Antibody loops against the CysL regulator

One lysine stands out at this site: it projects from a target helix, and in the starting model the first and second heavy-chain loops converge on it. The target is the HTH-type transcriptional regulator CysL from Clostridium puniceum, possibly a single domain of it, and the binder is an antibody Fv. All structures here are modelled, and all outcomes are predictions from those models, not measurements.

Target sequence: MILNYDFYKTFVTLSETNNFSKTAKKLNIVQSTVSTRIQELEKYLQTTLLERTNKTVSLTQAGFNFFPL

Starting design: VH: QVQLQESGAEVMKPGASVKISCKATGYTFTDTPLEWVKQRPGHGLEWIGEIDPEDGSTYYNEKFKGKATFTADTSSNTAYMQLSSLTSEDSAVYYCARSNLINTYWGQGTTLTVSS VL: DIELTQSPATLSVTPGDSVSLSCRASQSVRKYLHWYQQKSHESPRLLIKYASSLLSGIPSRFSGSGSGTDFTLSINSVETEDFGMYFCQQSDEQPDTFGGGTKLEIK

The two are predicted to dock like this:
């Protein structure tokens, strides 16, 4: 129940932009805060939502299923 | 709803140039690059490249450098692809497309016919 | 450029049959392999993203598997609406590339 809406909103925004820098700009926060919020959300859910390798970002199946609608 | 609306079919002579448009609605135009894809019968789908409307940066597939030129107009949420020095090999359906982490959205396609 | 080879080129089946379509990459694309359906005179439609993630609204009879270089799209109990072209696409390395396609047609 005590899910910080900003962390959820950060995940949704990142899923739309596929870009950490654009997400940070859109939310008016720094890029390291985007990364921290995703990590905290993943810790809360006890699963990973993103995979980041070789400068690409993709969703895990859990991340794909977590996306609304 | 995300929609990509392309300009209408074109019939052109060899040597001419053509400009195909792709108007985006239902999402923030600057969120993701706008991509272009060519489809010919017997040759399948070929990725031409992309433009990021936020800063105008482009990436072109080497096969299409000198053939295709991308621009984007953020005031009208419209991306453009110009094809120059047309030949019969340019006859194809051209799609614009946009991907986020969840889905890829496609325009309806623009048919280009180049004939003498 | 990464080459994607799809096989077979054509599958002729009766509705109710189950089928598997193959896509093989010339080098590893990890899981950045996506499957599209394209019906005659229509735009491609994304079915599967990241090798195995089924998009919302796509029937559960579709599934994807594989990683690295060998990928499979499976259709359990083909329905008449499933006939058309199927393409794989890799997005691991630019330029993105597509397979040559598999035509699924009625027997």
């Amino acid at each position: 129940m005590i899910l910080n809406y900003d962390f959820y909103k950060t995940f949704v925004t990142l899923s739309e932009t596929n870009n950490f820098s654009k997400t940070a700009k859109k939310l008016n926060i720094v890029q390291s805060t985007v990364s921290t919020r995703i990590q905290e959300l993943e810790k809360y859910l006890q699963t990973t939502l993103l995979e980041r390798t070789n400068k690409t970002v993709s969703l895990t199946q859990a991340g794909f299923n977590f996306f609304p609608l | 709803q995300v929609q990509l609306q392309e300009s209408g079919a074109e019939v052109m002579k060899p040597g001419a140039s053509v400009k195909i448009s792709c108007k985006a609605t239902g999402y923030t135009f600057t969120d993701t690059p706008l991509e272009w894809v060519k489809q010919r019968p017997g040759h399948g789908l070929e990725w031409i490249g992309e433009i990021d409307p936020e800063d105008g940066s482009t990436y072109y597939n080497e096969k299409f450098k000198g053939k295709a030129t991308f621009t984007a107009d953020t005031s009208s949420n419209t991306a453009y692809m110009q094809l120059s020095s047309l030949t019969s090999e340019d006859s194809a359906v051209y799609y614009c497309a946009r991907s986020n982490l969840i889905n890829t959205y496609w325009g309806q396609g623009t048919t280009l016919t180049v004939s003498s | 450029d990464i080459e994607l080879t799809q096989s077979p080129a054509t599958l002729s089946v009766t509705p109710g049959d189950s089928v598997s379509l193959s896509c093989r990459a010339s080098q590893s694309v990890r899981k950045y392999l996506h499957w599209y359906q394209q019906k005659s005179h229509e735009s491609p439609r994304l079915l599967i993203k990241y090798a195995s993630s089924l998009l919302s609204g796509i029937p559960s009879r579709f599934s994807g598997s594989g990683s690295g270089t060998d990928f499979t799209l499976s259709i359990n109990s083909v329905e008449t609406e499933d006939f058309g072209m199927y393409f794989c696409q890799q997005s691991d390395e630019q330029p993105d590339t597509f397979g040559g396609g598999t035509k699924l047609e009625i027997k």

Numbering runs sequentially along each chain. The lysine is target K22, which pairs with heavy D52 and E54. Heavy CDR-H3 reaches target E16 and a hydrophobic patch around L59, while the light chain covers the stretch from E51 to F64. Each design is compared with the baseline, the best design so far.

Heavy N100R with heavy L101V ranks far worse. In the baseline, heavy N100 hydrogen-bonds to target E16, and its CDR-H3 neighbour L101 rests against target S15, N18, V57 and L59. The mutant cannot be placed reliably on the target. Arginine might seem a natural partner for E16, but heavy R98 already pairs with it, so crowding is possible. This design cannot separate the two mutations.

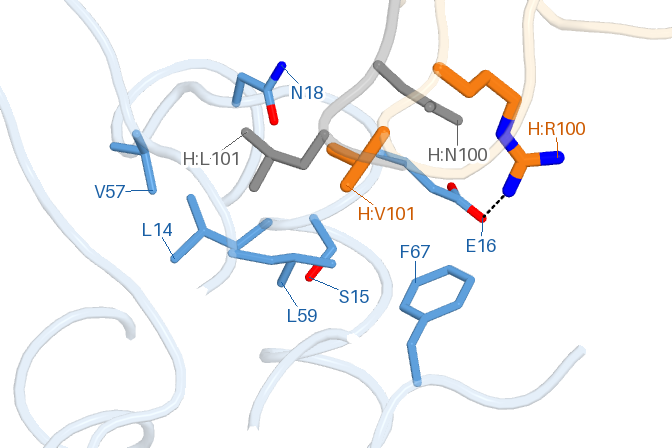
Heavy N100R and L101V near target S15, E16, N18, V57 and L59, with old side chains gray, new ones orange and target residues blue. Throughout, dashed lines are the polar contacts of just the one model drawn; only those that persist from model to model count as bonds in the text.

With heavy L101V alone, computed binding goes down. Valine keeps the backbone hydrogen bond to target S15 but no longer reaches V57. Hydrogen bonds from heavy R98 to the target E16 backbone and from light Y32 to target T56 also disappear. The shorter side chain probably underfills the pocket. The smaller loss here suggests that heavy N100R contributed to the previous result.

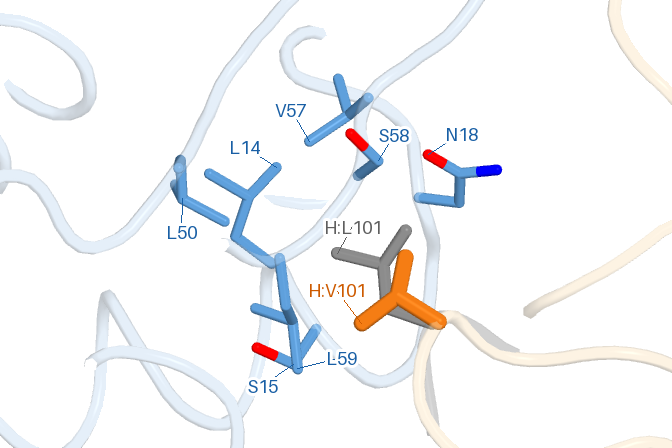
Heavy L101V among target S15, N18, V57 and L59.

Pairing heavy L101V with light S53T is predicted to be harmful. Threonine in CDR-L2 touches target F64 just as serine does. Valine again loses target V57, and heavy R98 again loses its backbone hydrogen bond, so the valine is enough to account for the drop.

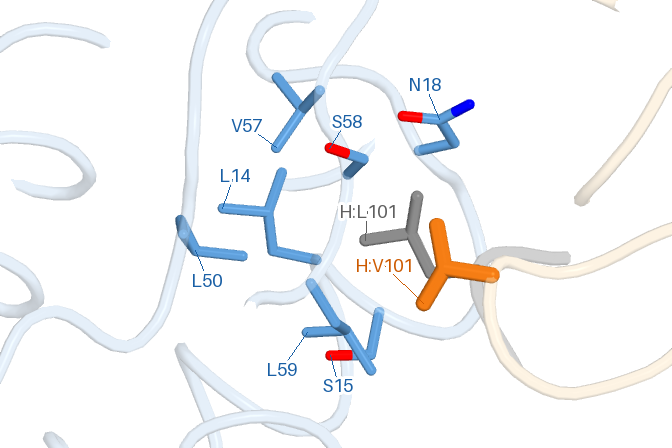
Heavy L101V beside target L14, S15, V57 and L59.

Heavy R98K leaves predicted affinity about the same. Lysine keeps the salt bridge from CDR-H3 to target E16 but gives up the hydrogen bond to its backbone. Meanwhile heavy D31 gains contact with E16, and heavy T32 loses target T17. The positive charge seems to matter more than which residue supplies it.

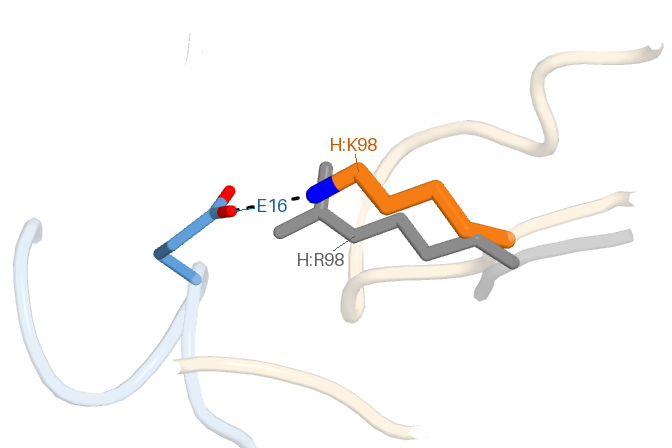
Heavy R98K and target E16.

Heavy I102L is predicted to be harmless. Leucine at this CDR-H3 position lets go of target S15 but still covers L59, F64 and F67. That hydrophobic surface apparently accepts either isomer.

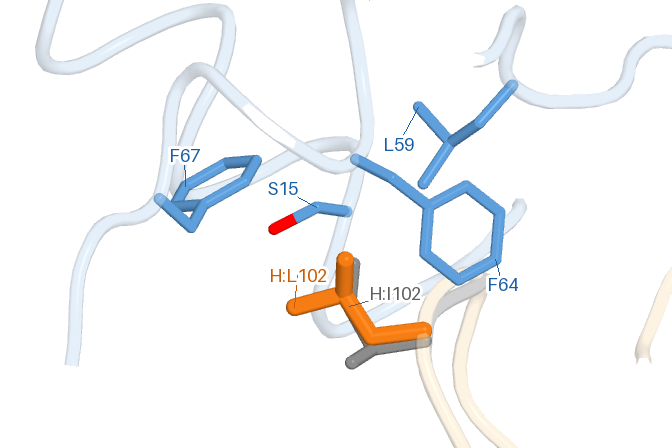
Heavy I102L with target S15, L59, F64 and F67.

For heavy D31K with light S53L, the predicted effect is strongly negative. Heavy D31, in CDR-H1, had a salt bridge to target K26, a backbone hydrogen bond to K22 and contact with T17, while light S53 lay against target F64. No dependable binding arrangement emerges for the mutant. Placing a lysine among target lysines is the likelier cause, although the leucine is not tested alone.

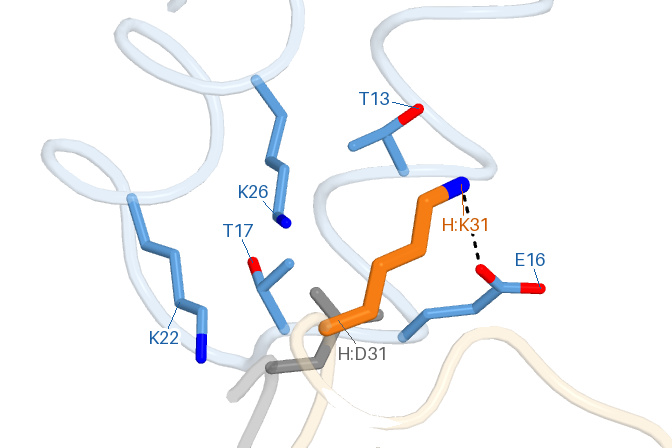
Heavy D31K near target T17, K22 and K26.

Light K31R ranks level with the baseline. Arginine preserves the CDR-L1 salt bridge to target E51 and adds a hydrogen bond to the L59 backbone, without a noticeable predicted gain. The starting design remains the baseline.

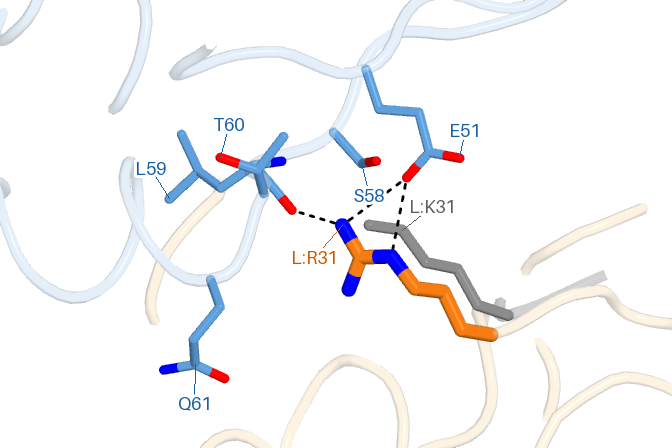
Light K31R with target E51, S58 and L59.

Predicted affinity is lower with heavy T32H and heavy I102M. Histidine in CDR-H1 still touches target T17, and methionine keeps L59, F64 and F67 while losing S15. Other losses lie nearby: heavy D31 loses its hydrogen bond to target K22, heavy E54 its packing against K22, and heavy R98 its salt bridge to E16. The bulkier histidine may disturb this polar network, but either mutation could be responsible.

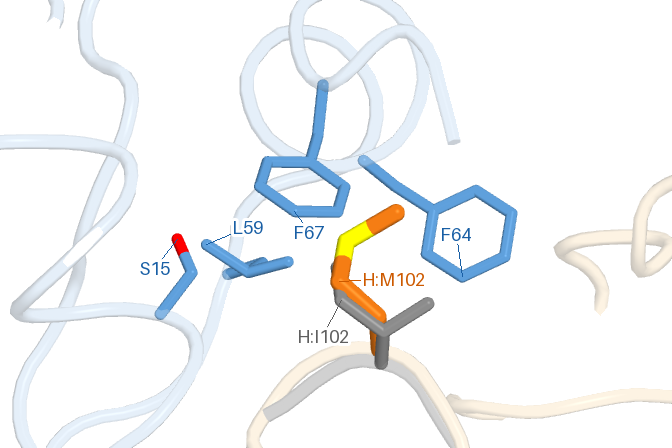
Heavy I102M against target L59, F64 and F67.

Heavy L101M with light R30D is predicted to be helpful. Methionine retains all of leucine's contacts and extends to target L14, plausibly filling the pocket more fully. In CDR-L1, aspartate loses arginine's hydrogen bond to target T53 and finds no stable partner, but light D92 gains a salt bridge to target K55. Removing a positive charge may make that lysine easier to approach. The credit cannot be divided, and both mutations enter the new baseline.

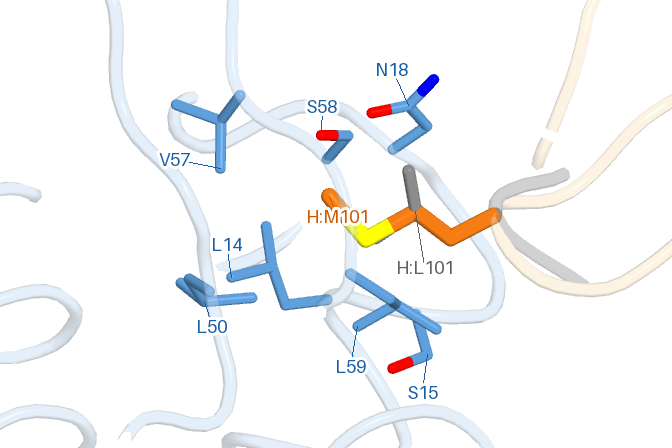
Heavy L101M among target L14, S15, N18, V57 and L59.

The predicted effect of light S53N is neutral. Asparagine stays on target F64 and also touches Q61, while light Y50 loses its contact with F64. The gain and loss may offset each other, and the baseline keeps serine.

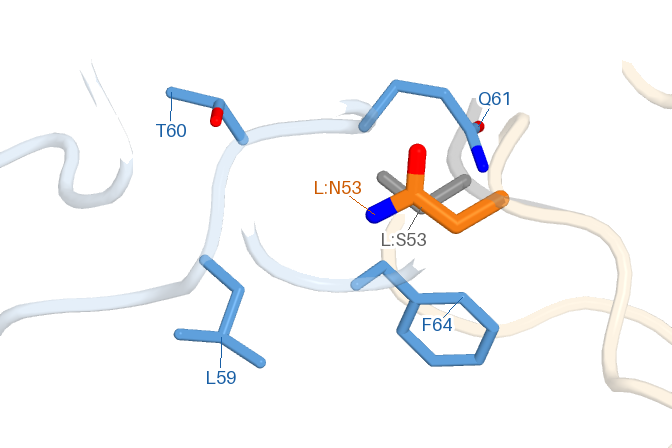
Light S53N near target Q61 and F64.

Computed binding goes up with light Y32E. Glutamate at this CDR-L1 position hydrogen-bonds to and lies against target T56, as tyrosine does in the baseline, so its own contacts do not explain the gain. Heavy M101 now also touches target S58, and light D30 touches T53. A slimmer side chain may let the loops settle closer, and its charge may suit the nearby target K55. This design becomes the baseline.

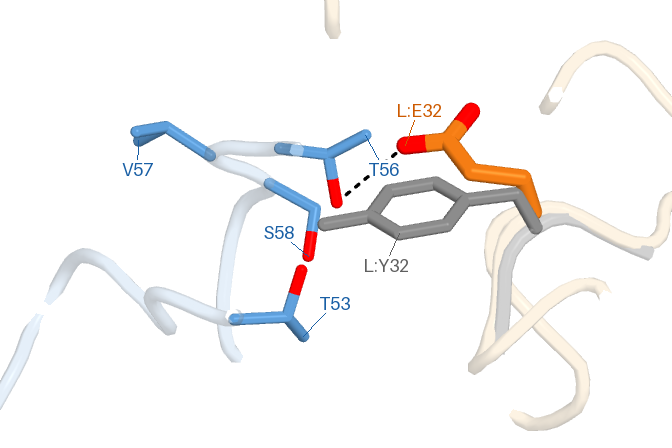
Light Y32E with target T53, T56 and S58.

Heavy I102M with light D92G ranks worse. Methionine holds target L59 and F64 but loses F67, and glycine removes the CDR-L3 salt bridge and packing with target K55. Either loss could matter. Both designs carrying heavy I102M fall in predicted binding, but each includes another mutation.

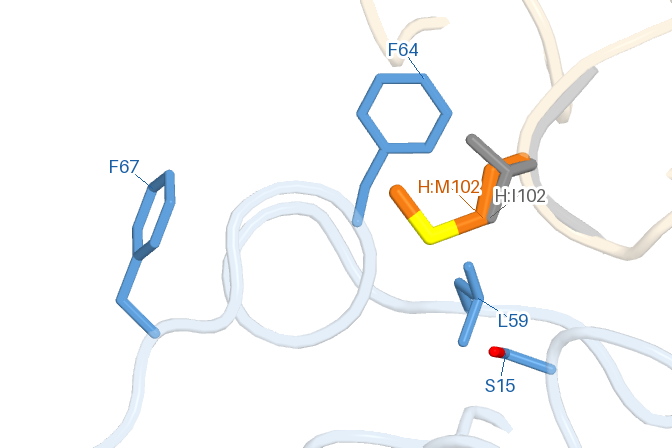
Heavy I102M near target L59, F64 and F67.

Light S52T makes little difference to computed binding. Both serine and threonine only graze target Q61 from the edge of CDR-L2. Elsewhere, heavy I102 regains target S15 and light K31 its salt bridge to E51, while light E32 loses its hydrogen bond to T56.

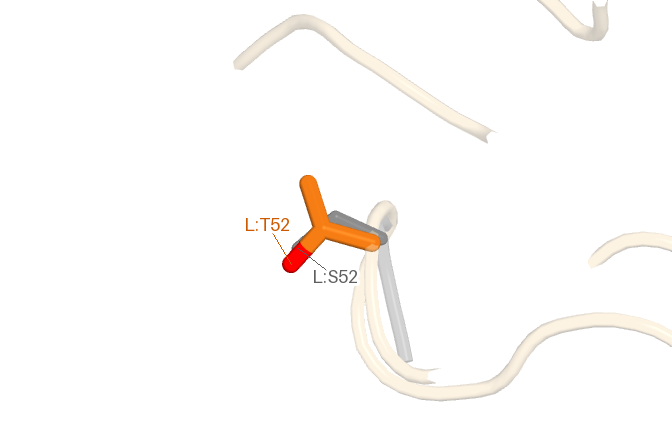
Light S52T, with no target residue close enough to be drawn.

Light S53N, now on the baseline containing light E32, is predicted to be harmless. Asparagine keeps target F64 and hydrogen-bonds to the L59 backbone. Light D30 gains a hydrogen bond to target T53, while light E32 loses its bond to T56. These polar contacts appear to trade at little cost, and the mutation is not carried forward.

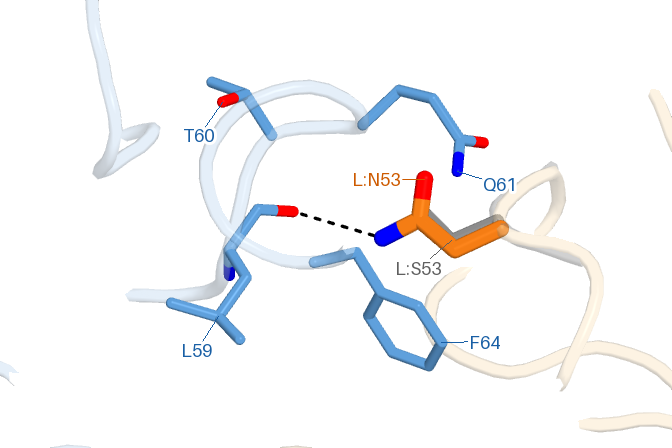
Light S53N beside target L59, Q61 and F64.

With heavy D31S and heavy M101T, predicted affinity is far lower. Serine removes the charge that paired with target K26. Threonine puts a short, polar, branched side chain where methionine spanned target L14, V57 and L59. The model finds no convincing way to dock this design, and either change, or both, could be the cause.

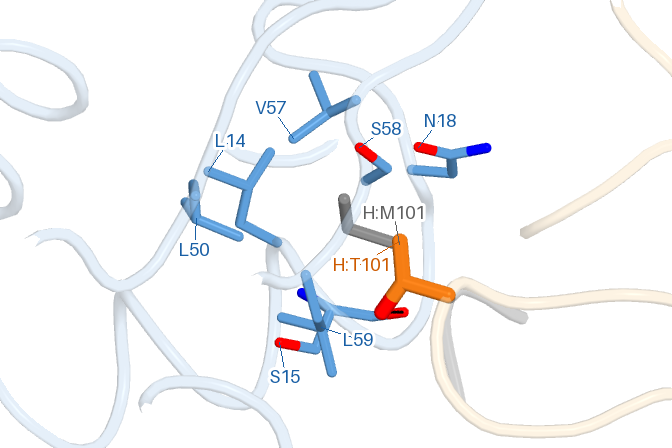
Heavy M101T among target L14, S15, V57 and L59.

The best design overall carries heavy L101M, light R30D and light Y32E. Its predicted binding is far better than that of the start, and its interface is modelled with confidence.

Final design: VH: QVQLQESGAEVMKPGASVKISCKATGYTFTDTPLEWVKQRPGHGLEWIGEIDPEDGSTYYNEKFKGKATFTADTSSNTAYMQLSSLTSEDSAVYYCARSNMINTYWGQGTTLTVSS VL: DIELTQSPATLSVTPGDSVSLSCRASQSVDKELHWYQQKSHESPRLLIKYASSLLSGIPSRFSGSGSGTDFTLSINSVETEDFGMYFCQQSDEQPDTFGGGTKLEIK

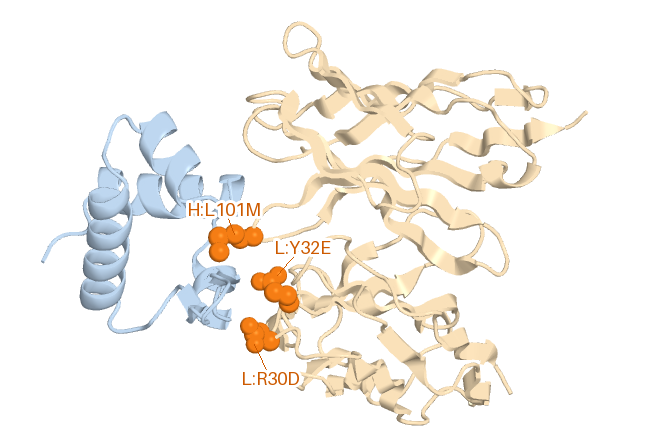
The whole final complex, with the target pale blue, the binder pale orange and side chains that differ from the start as orange spheres.

The predictions favor a long hydrophobic side chain at heavy 101, reaching target L14, V57 and L59 while its backbone bonds to S15. Beside it, heavy 102 suits isoleucine or leucine over target L59, F64 and F67. Target E16 is served by arginine or lysine at heavy 98 and asparagine at heavy 100. The best model faces target K22, K25 and K26 with acidic heavy D31, D52 and E54, though the latter two are never varied. On the light chain, the predictions favor acids around target T53, K55 and T56: E32 on its own evidence, D30 and D92 from paired changes. Light 31 accepts either lysine or arginine, and light 52 and 53 tolerate the small polar substitutions tried.

The clearest thing to avoid is a short, branched residue at heavy 101. Losing the acid at heavy 31 or light 92, enlarging heavy 32 or 100, and methionine at heavy 102 also accompany lower predicted binding, though only in combination with other mutations.